# Side-chain swaps in a nanobody against a JAB domain-containing protein

Target, a JAB domain-containing protein (possibly a single domain of it): MKLIDTPIKLNFLKLITRLSLLNNCEICGLGVKNSLFFLKNIAPDKKTGFLVDPIDYFGIFNKSKIDFCFHSHPEGSCNPSSMDIEMSQNALIDFLIFSVRDKKFSLYNPVREETIYFSI

Starting nanobody (VHH): DVQLVESGGGLVHPGGSLRLSCAASGRTSSIMAMGWFRQAPGKDREFVAAIDWSDGSTYYADSVQGRFTISRDNDKNSVYLQMNSLKPEDTAVYYCAALLPRRLGGRYGPQLYWGRGTQVTVSS

A model of the two together, with the target as the first chain:
């Protein structure tokens, strides 16, 4: 039995897990209050990264504060990469990362510069 | 990398107008979008407006909708913010931002780049 140390809802974690396992590419999106927004990954190489259309990225900022950004790593661990840390720090948004390989999550907090790890 | 230089800030009375400009240089061919954020003393930096670099679609925070207009000049790699009907609550440092793809450590992702900011003060 694994404990979740963050206020991220279990049903969000379950949905991210399910959709990540159905894809061989990185999935990505945003958590905003009580909603998940799955966004189309438009990266040239979707196995080692993600990009999102600016309309999707900025369209959500109009409505409410972003609680976290999430994405999956199809073939690697959930350790935040150098790029993940930079994106998180520049946006001041927590990054939730799911490893398809390991079925584990990490949550990077850019203010504390800390990562927690968990499973469901 | 991109460099972003803001200009056009200043002091105005309530109800007044200002036009901010931001010029981008460096790796500008990869710009996906440009926009504006602002930060008032003691508050978090907040989104103001953005414009998609490919199709010109615009996005505004609710607090500025109808008063501010973002526009672009792709030939000059510049973005502009026309601010009308200014209120004391609009007082902040305004930061230009650009969204570009970046690769670091073999991974690919979107990165925001920031200018140094320009002060806007709305006061009697």
């Amino acid at each position: 039995m694994k404990l979740i140390d963050t206020p991220i809802k279990l049903n969000f974690l379950k949905l991210i897990t399910r959709l990540s396992l159905l894809n061989n590419c990185e999935i990505c999106g945003l958590g905003v209050k009580n909603s998940l927004f799955f966004l189309k990954n438009i990266a040239p190489d979707k196995k080692t990264g993600f990009l999102v259309d600016p309309i999707d990225y900025f369209g959500i900022f109009n409505k409410s504060k972003i609680d976290f950004c999430f994405h999956s790593h199809p073939e690697g661990s959930c350790n935040p990469s150098s790029m993940d840390i930079e994106m998180s720090q520049n946006a001041l948004i927590d990054f939730l990362i799911f490893s398809v390989r390991d079925k584990k999550f990490s949550l990077y907090n850019p203010v504390r510069e800390e990562t927690i790890y968990f499973s469901i | 990398d991109v460099q972003l230089v803001e200009s056009g800030g200043g002091l105005v009375h309530p109800g007044g107008s200002l036009r901010l400009s931001c010029a981008a240089s460096g790796r500008t061919s990869s710009i996906m979008a440009m926009g504006w954020f602002r930060q008032a003393p003691g508050k978090d930096r907040e989104f103001v407006a953005a414009i998609d670099w490919s199709d010109g679609s615009t996005y505004y925070a609710d607090s500025v909708q109808g008063r501010f207009t973002i526009s672009r000049d792709n030939d000059k790699n510049s973005v502009y913010l026309q601010m009308n009907s200014l209120k004391p609550e609009d007082t902040a440092v305004y930061y230009c931002a650009a969204l570009l793809p970046r690769r670091l450590g073999g991974r690919y992702g979107p990165q925001l780049y920031w200018g140094r900011g320009t002060q806007v003060t709305v006061s009697s």

The site ran from a target loop, Ala43 to Leu51, onto a helix carrying Pro54, Ile55, Tyr57 and Phe58. It also took in Glu26, His73 and the mostly helical stretch from Ser81 to Asn90. The binder's CDR3 lay along the loop and that last stretch, while its CDR1, CDR2 and framework met the Phe58 helix. Residues are numbered sequentially along each chain, without an antibody numbering scheme.

All structures and binding outcomes here were computed, and none was measured. Each variant was compared with the parent, meaning the best design up to that point.

## G109T

With G109T made, recognition of the target was predicted to deteriorate sharply. Binder Gly109, in CDR3, only grazed target Phe50, Leu51, Met83 and Met87, and with threonine there the binder could not be placed reliably. Glycine fits tight spaces and allows backbone angles that a β-branched residue resists, so either property may have mattered.

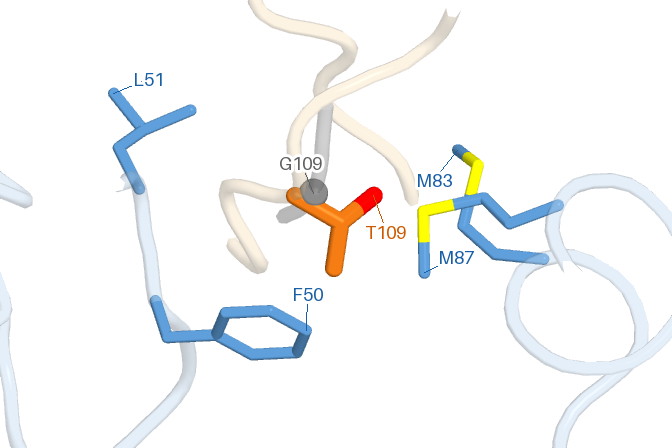
G109T, with the old residue in gray, the new side chain in orange and target Phe50, Leu51, Met83 and Met87 in blue. Throughout, dashed lines are the polar contacts of just the one model drawn; the text counts only contacts that most of the models share.

## G109V

Adding G109V to the binder was expected to make binding much weaker. The glycine's light contacts gave way to a complex too uncertain to interpret. Valine is chemically suited to the nonpolar target residues nearby, which suggested that the difficulty was size or branching more than threonine's hydroxyl.

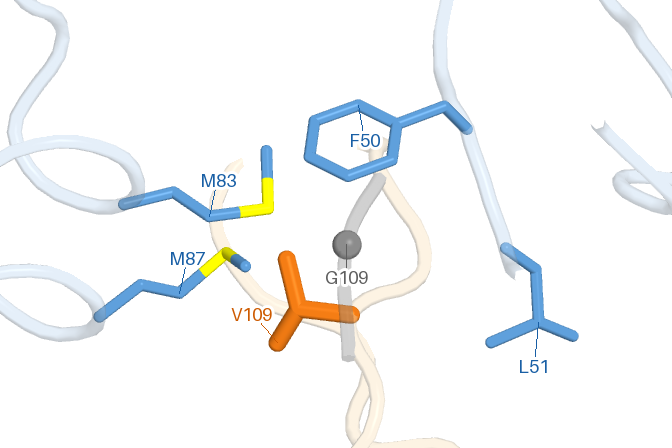
G109V beside target Phe50, Leu51, Met83 and Met87.

## R107Q

Per the model, R107Q probably impaired recognition of the target. In CDR3, binder Arg107 formed a salt bridge with target Glu26, hydrogen-bonded to His73 and lay against Thr48, His73 and Ser81. Glutamine touched only target Ser81 and Met83. Shorter and uncharged, it apparently could not replace arginine's polar interactions.

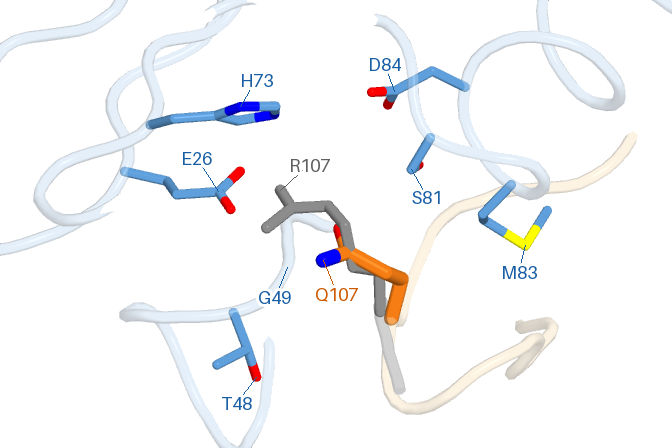
R107Q among target Glu26, Thr48, His73, Ser81 and Met83.

## A50P

Provided A50P was present, the binder's hold on the target was predicted to tighten. Binder Ala50, in CDR2, rested on target Phe58, and proline kept that contact while also reaching Ile55. Its ring plausibly covered more of this nonpolar helix face.

Elsewhere, binder Asp52 gained contact with target Ile55 and binder Pro110 with target Tyr57, while binder Tyr108 gained a hydrogen bond to the backbone of target Asp45. Binder Arg107 lost contact with target Ser81. This variant became the parent.

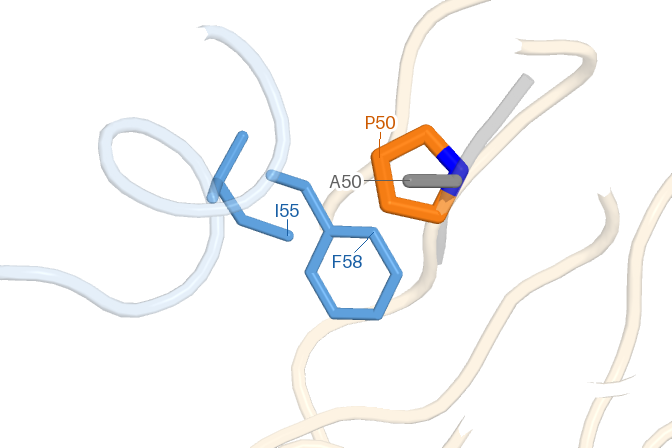
A50P next to target Ile55 and Phe58.

## M32F

With M32F made, modelled recognition deteriorated greatly. Methionine and phenylalanine at this CDR1 position both lay against target Leu51 and Pro54. Binder Arg107 regained target Ser81, and binder Gln111 lost target Asn90. These small shifts did not explain so large a drop, although a rigid ring may have fitted less comfortably than a flexible methionine.

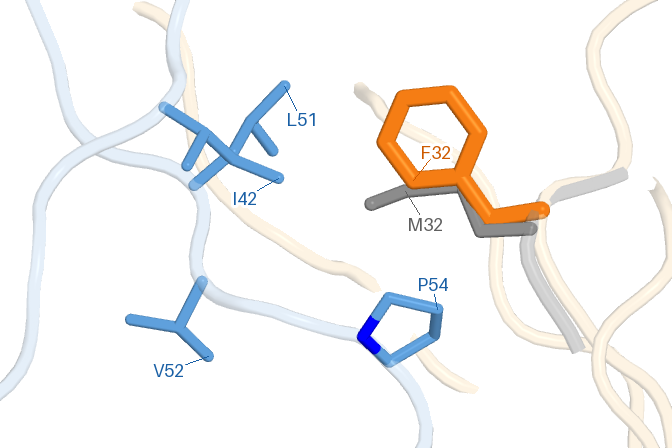
M32F with target Ile42, Leu51, Val52 and Pro54.

## L112Y

Adding L112Y was expected to weaken binding. In the parent's CDR3, Leu112 sat against target Phe58 and Phe61 and made a backbone hydrogen bond to Asn90. Tyrosine kept all of this, added packing against target Tyr57 and Asn90, and hydrogen-bonded to the Tyr57 backbone. Binder Leu104 also gained contact with target Glu86. The added contacts did not account for the outcome, and showed that touching more of the target need not improve a design.

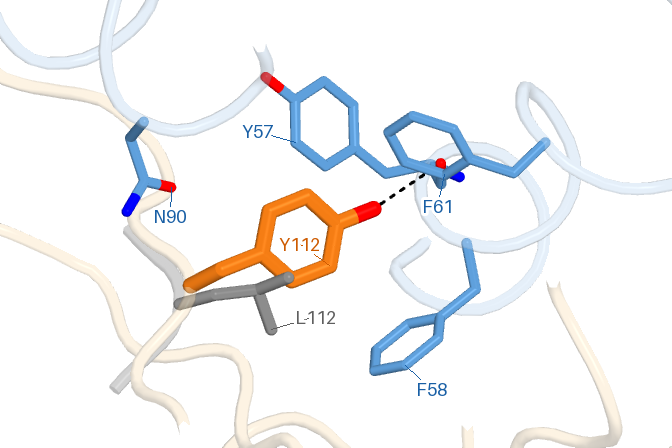
L112Y beside target Tyr57, Phe58, Phe61 and Asn90.

## L112G

Per the model, L112G probably impaired recognition severely. The swap removed the binder side chain that had rested on target Phe58 and Phe61, and no dependable bound arrangement emerged. Lost nonpolar packing and a more flexible CDR3 backbone were both plausible causes.

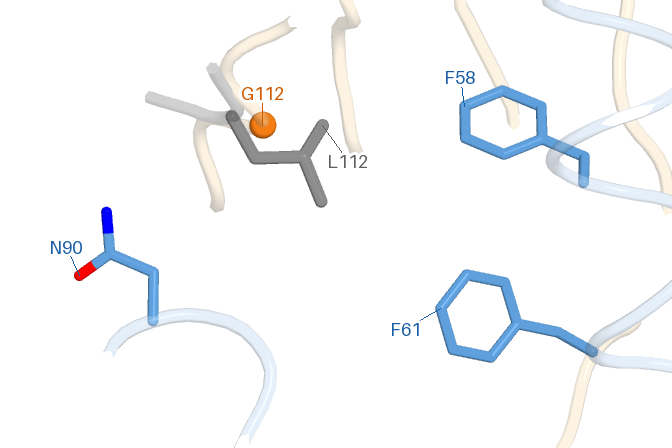
L112G near target Phe58, Phe61 and Asn90.

## L112R

With L112R present, the binder's hold was predicted to loosen. Arginine still touched target Phe61 but lacked leucine's contact with Phe58 and its backbone hydrogen bond to Asn90. Binder Phe37 also lost target Phe61, while binder Arg107 regained target Ser81. Taken together, the swaps at binder position 112 suggested that this aromatic patch preferred a medium-sized aliphatic side chain.

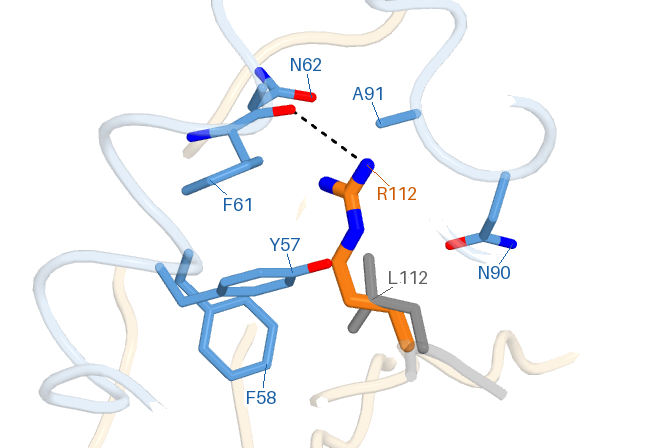
L112R among target Tyr57, Phe58, Phe61 and Asn90.

## M34F

Once M34F was made, predicted recognition deteriorated. Binder Met34, in CDR1, made only glancing contact with target Phe58, as did phenylalanine, so the contacts offered no explanation. This position usually points into a nanobody's core, where a bulkier ring might have disturbed the support for the binding loops.

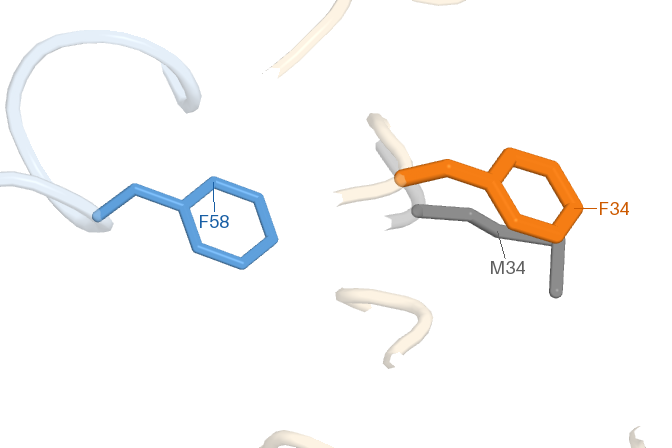
M34F and target Phe58.

## G109V on the A50P parent

Adding G109V to the parent carrying A50P was expected to make binding far weaker. Binder Gly109 still brushed target Phe50, Leu51, Met83 and Met87, and valine again left the complex without a trustworthy arrangement. The proline in CDR2 evidently had not eased the constraint in CDR3.

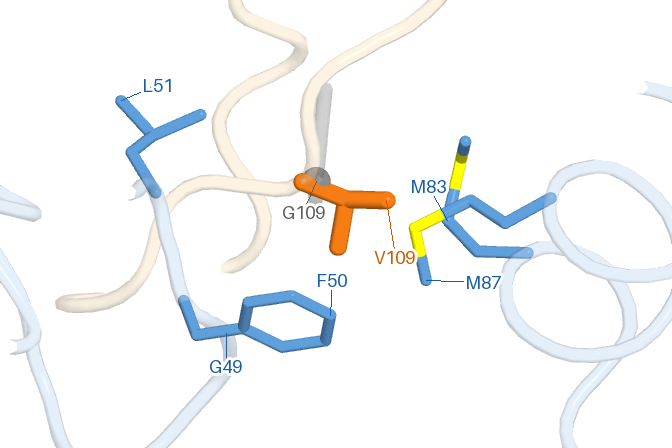
G109V laid onto the earlier design's pose, with target Gly49, Phe50, Leu51, Met83 and Met87.

## Y108P

According to the model, Y108P probably did severe harm to recognition. Binder Tyr108, in CDR3, lay along the target loop at Ala43, Pro44, Asp45, Thr48, Gly49 and Leu51. It hydrogen-bonded to the backbone of target Asp45, and its own backbone paired with that of target Thr48 and Phe50.

The proline variant could not be positioned with confidence. Proline lacks both the aromatic ring and a backbone NH, so it likely disrupted the packing and the backbone pairing together.

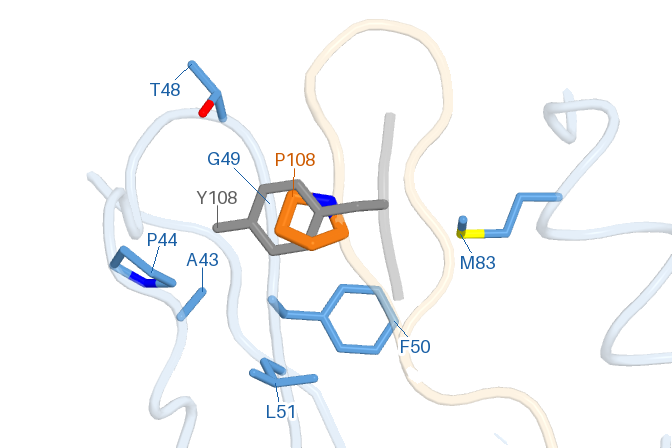
Y108P along target Ala43, Pro44, Thr48, Gly49, Phe50 and Leu51.

## Q111Y

Provided Q111Y was present, the binder's computed hold tightened. In the parent's CDR3, Gln111 touched target Asn90. Tyrosine kept that contact and extended to target Glu86, which binder Leu104 now met as well. The broad ring with its polar tip may have suited these polar target residues, one helical turn apart. A50P+Q111Y became the parent.

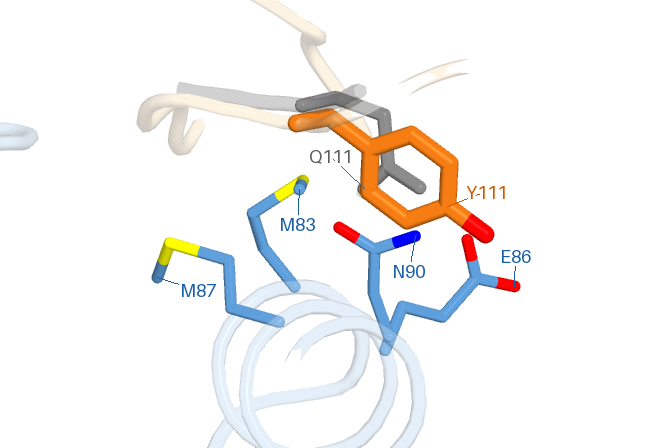
Q111Y beside target Met83, Glu86, Met87 and Asn90.

## P110L

With P110L made, recognition was predicted to deteriorate steeply. Binder Pro110, in CDR3, nestled among target Phe50, Leu51, Tyr57 and Met87. Leucine reached target Val52 but gave up Phe50 and Met87. Nearby, binder Tyr108 lost its hydrogen bond to the target Asp45 backbone, along with its packing and backbone pairing with Thr48. That knock-on effect suggested that proline had held CDR3 in a shape matching the target loop.

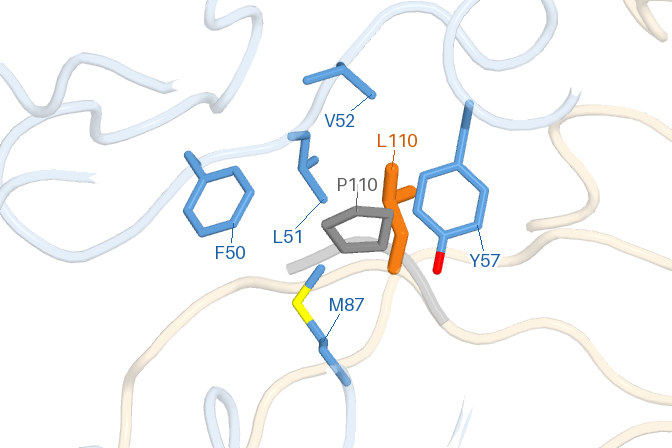
P110L among target Phe50, Leu51, Val52, Tyr57 and Met87.

## G109E

Adding G109E was expected to weaken binding greatly. Where the binder's glycine had only skimmed the surface, glutamate pressed against target Phe50 and Met83 and brought its negative charge close to Asp84. Binder Leu104 lost target Ser82 and Glu86, and binder Tyr108 lost target Ala43, though it gained a backbone hydrogen bond with Phe50. Charge repulsion may have contributed, but neutral threonine and valine had also fared badly, so a need for glycine's size or flexibility was the simpler reading.

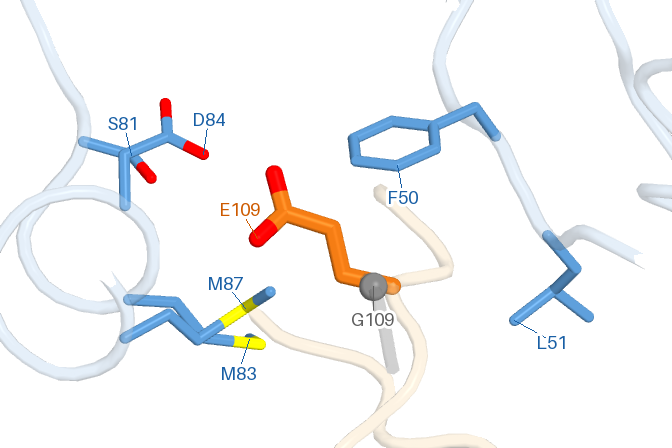
G109E with target Phe50, Leu51, Met83, Asp84 and Met87.

## L99V

Per the model, L99V probably enhanced recognition of the target. Leucine and valine at this CDR3 position both lay against target Pro54, Tyr57 and Phe58. New backbone hydrogen bonds ran from binder Phe47 to target Asn62 and from binder Pro110 to target Tyr57, while binder Ala33 lost contact with target Phe58. The shorter side chain may have let the binder settle more favorably on the helix. A50P+L99V+Q111Y became the parent.

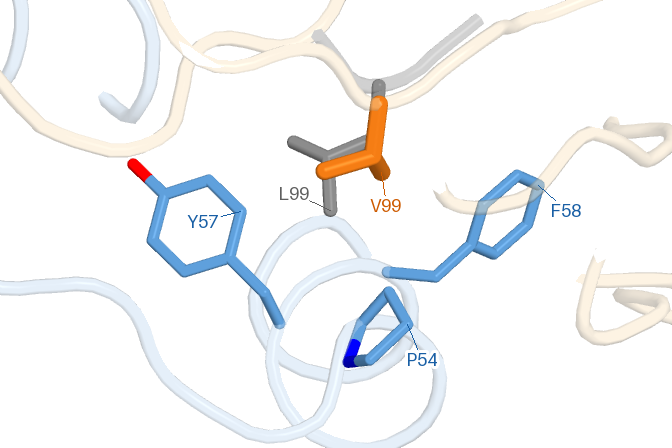
L99V against target Pro54, Tyr57 and Phe58.

## R107L

With R107L present, the binder's hold was predicted to loosen drastically. Leucine kept arginine's contact with target Thr48 but lost His73 and the salt bridge to Glu26. Binder Tyr108 gained a backbone hydrogen bond with target Phe50 and stopped packing against Asp45. As with glutamine, the result pointed to a need for arginine's reach and positive charge.

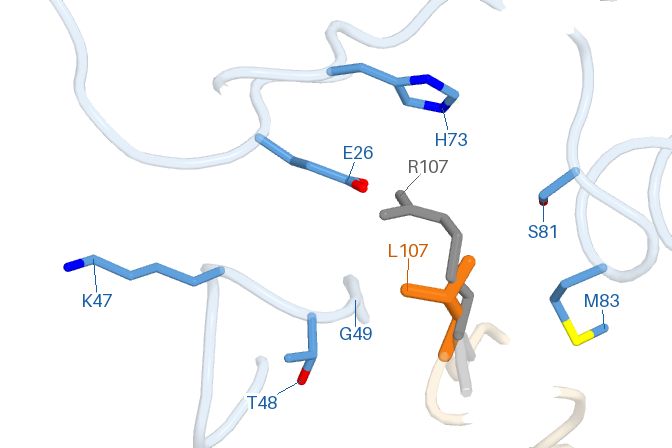
R107L among target Glu26, Thr48, His73 and Ser81.

## A50P+L99V+Q111Y

The best design overall carried A50P+L99V+Q111Y, and its predicted binding was far better than that of the starting nanobody. Its interface was modelled with confidence.

Final sequence: DVQLVESGGGLVHPGGSLRLSCAASGRTSSIMAMGWFRQAPGKDREFVAPIDWSDGSTYYADSVQGRFTISRDNDKNSVYLQMNSLKPEDTAVYYCAAVLPRRLGGRYGPYLYWGRGTQVTVSS

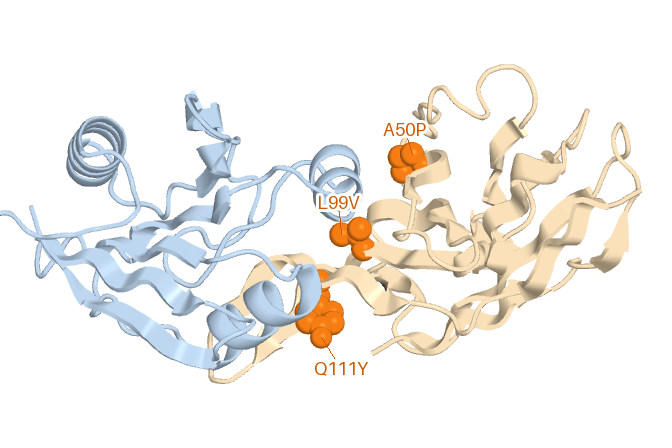
The whole final complex, with the target in pale blue, the binder in pale orange and the side chains of A50P+L99V+Q111Y as orange spheres.

## What this target wants from a binder

The predictions favored keeping binder residues 107 to 110 intact. Arg107 supplied a long, positive side chain for target Glu26 and His73, and Tyr108 offered a ring and backbone pairing to the target loop around Thr48. Binder Gly109 appeared to need its lack of a side chain, and Pro110 its compact, rigid ring.

Against the target's Phe58 helix, the predictions favored nonpolar side chains of modest size: binder Pro50, Val99 and Leu112, with methionine retained at 32 and 34. Binder Phe37 and Phe47 also covered this helix but were never varied. The one place where a new aromatic ring helped was binder position 111, facing target Glu86 and Asn90.

The predictions argued against neutral replacements at binder position 107, proline at 108, added side chains at 109, leucine at 110, phenylalanine at 32 or 34, and glycine, arginine or tyrosine at 112. They favored swaps that kept a position's existing contacts and refined the fit around an unchanged CDR3 core.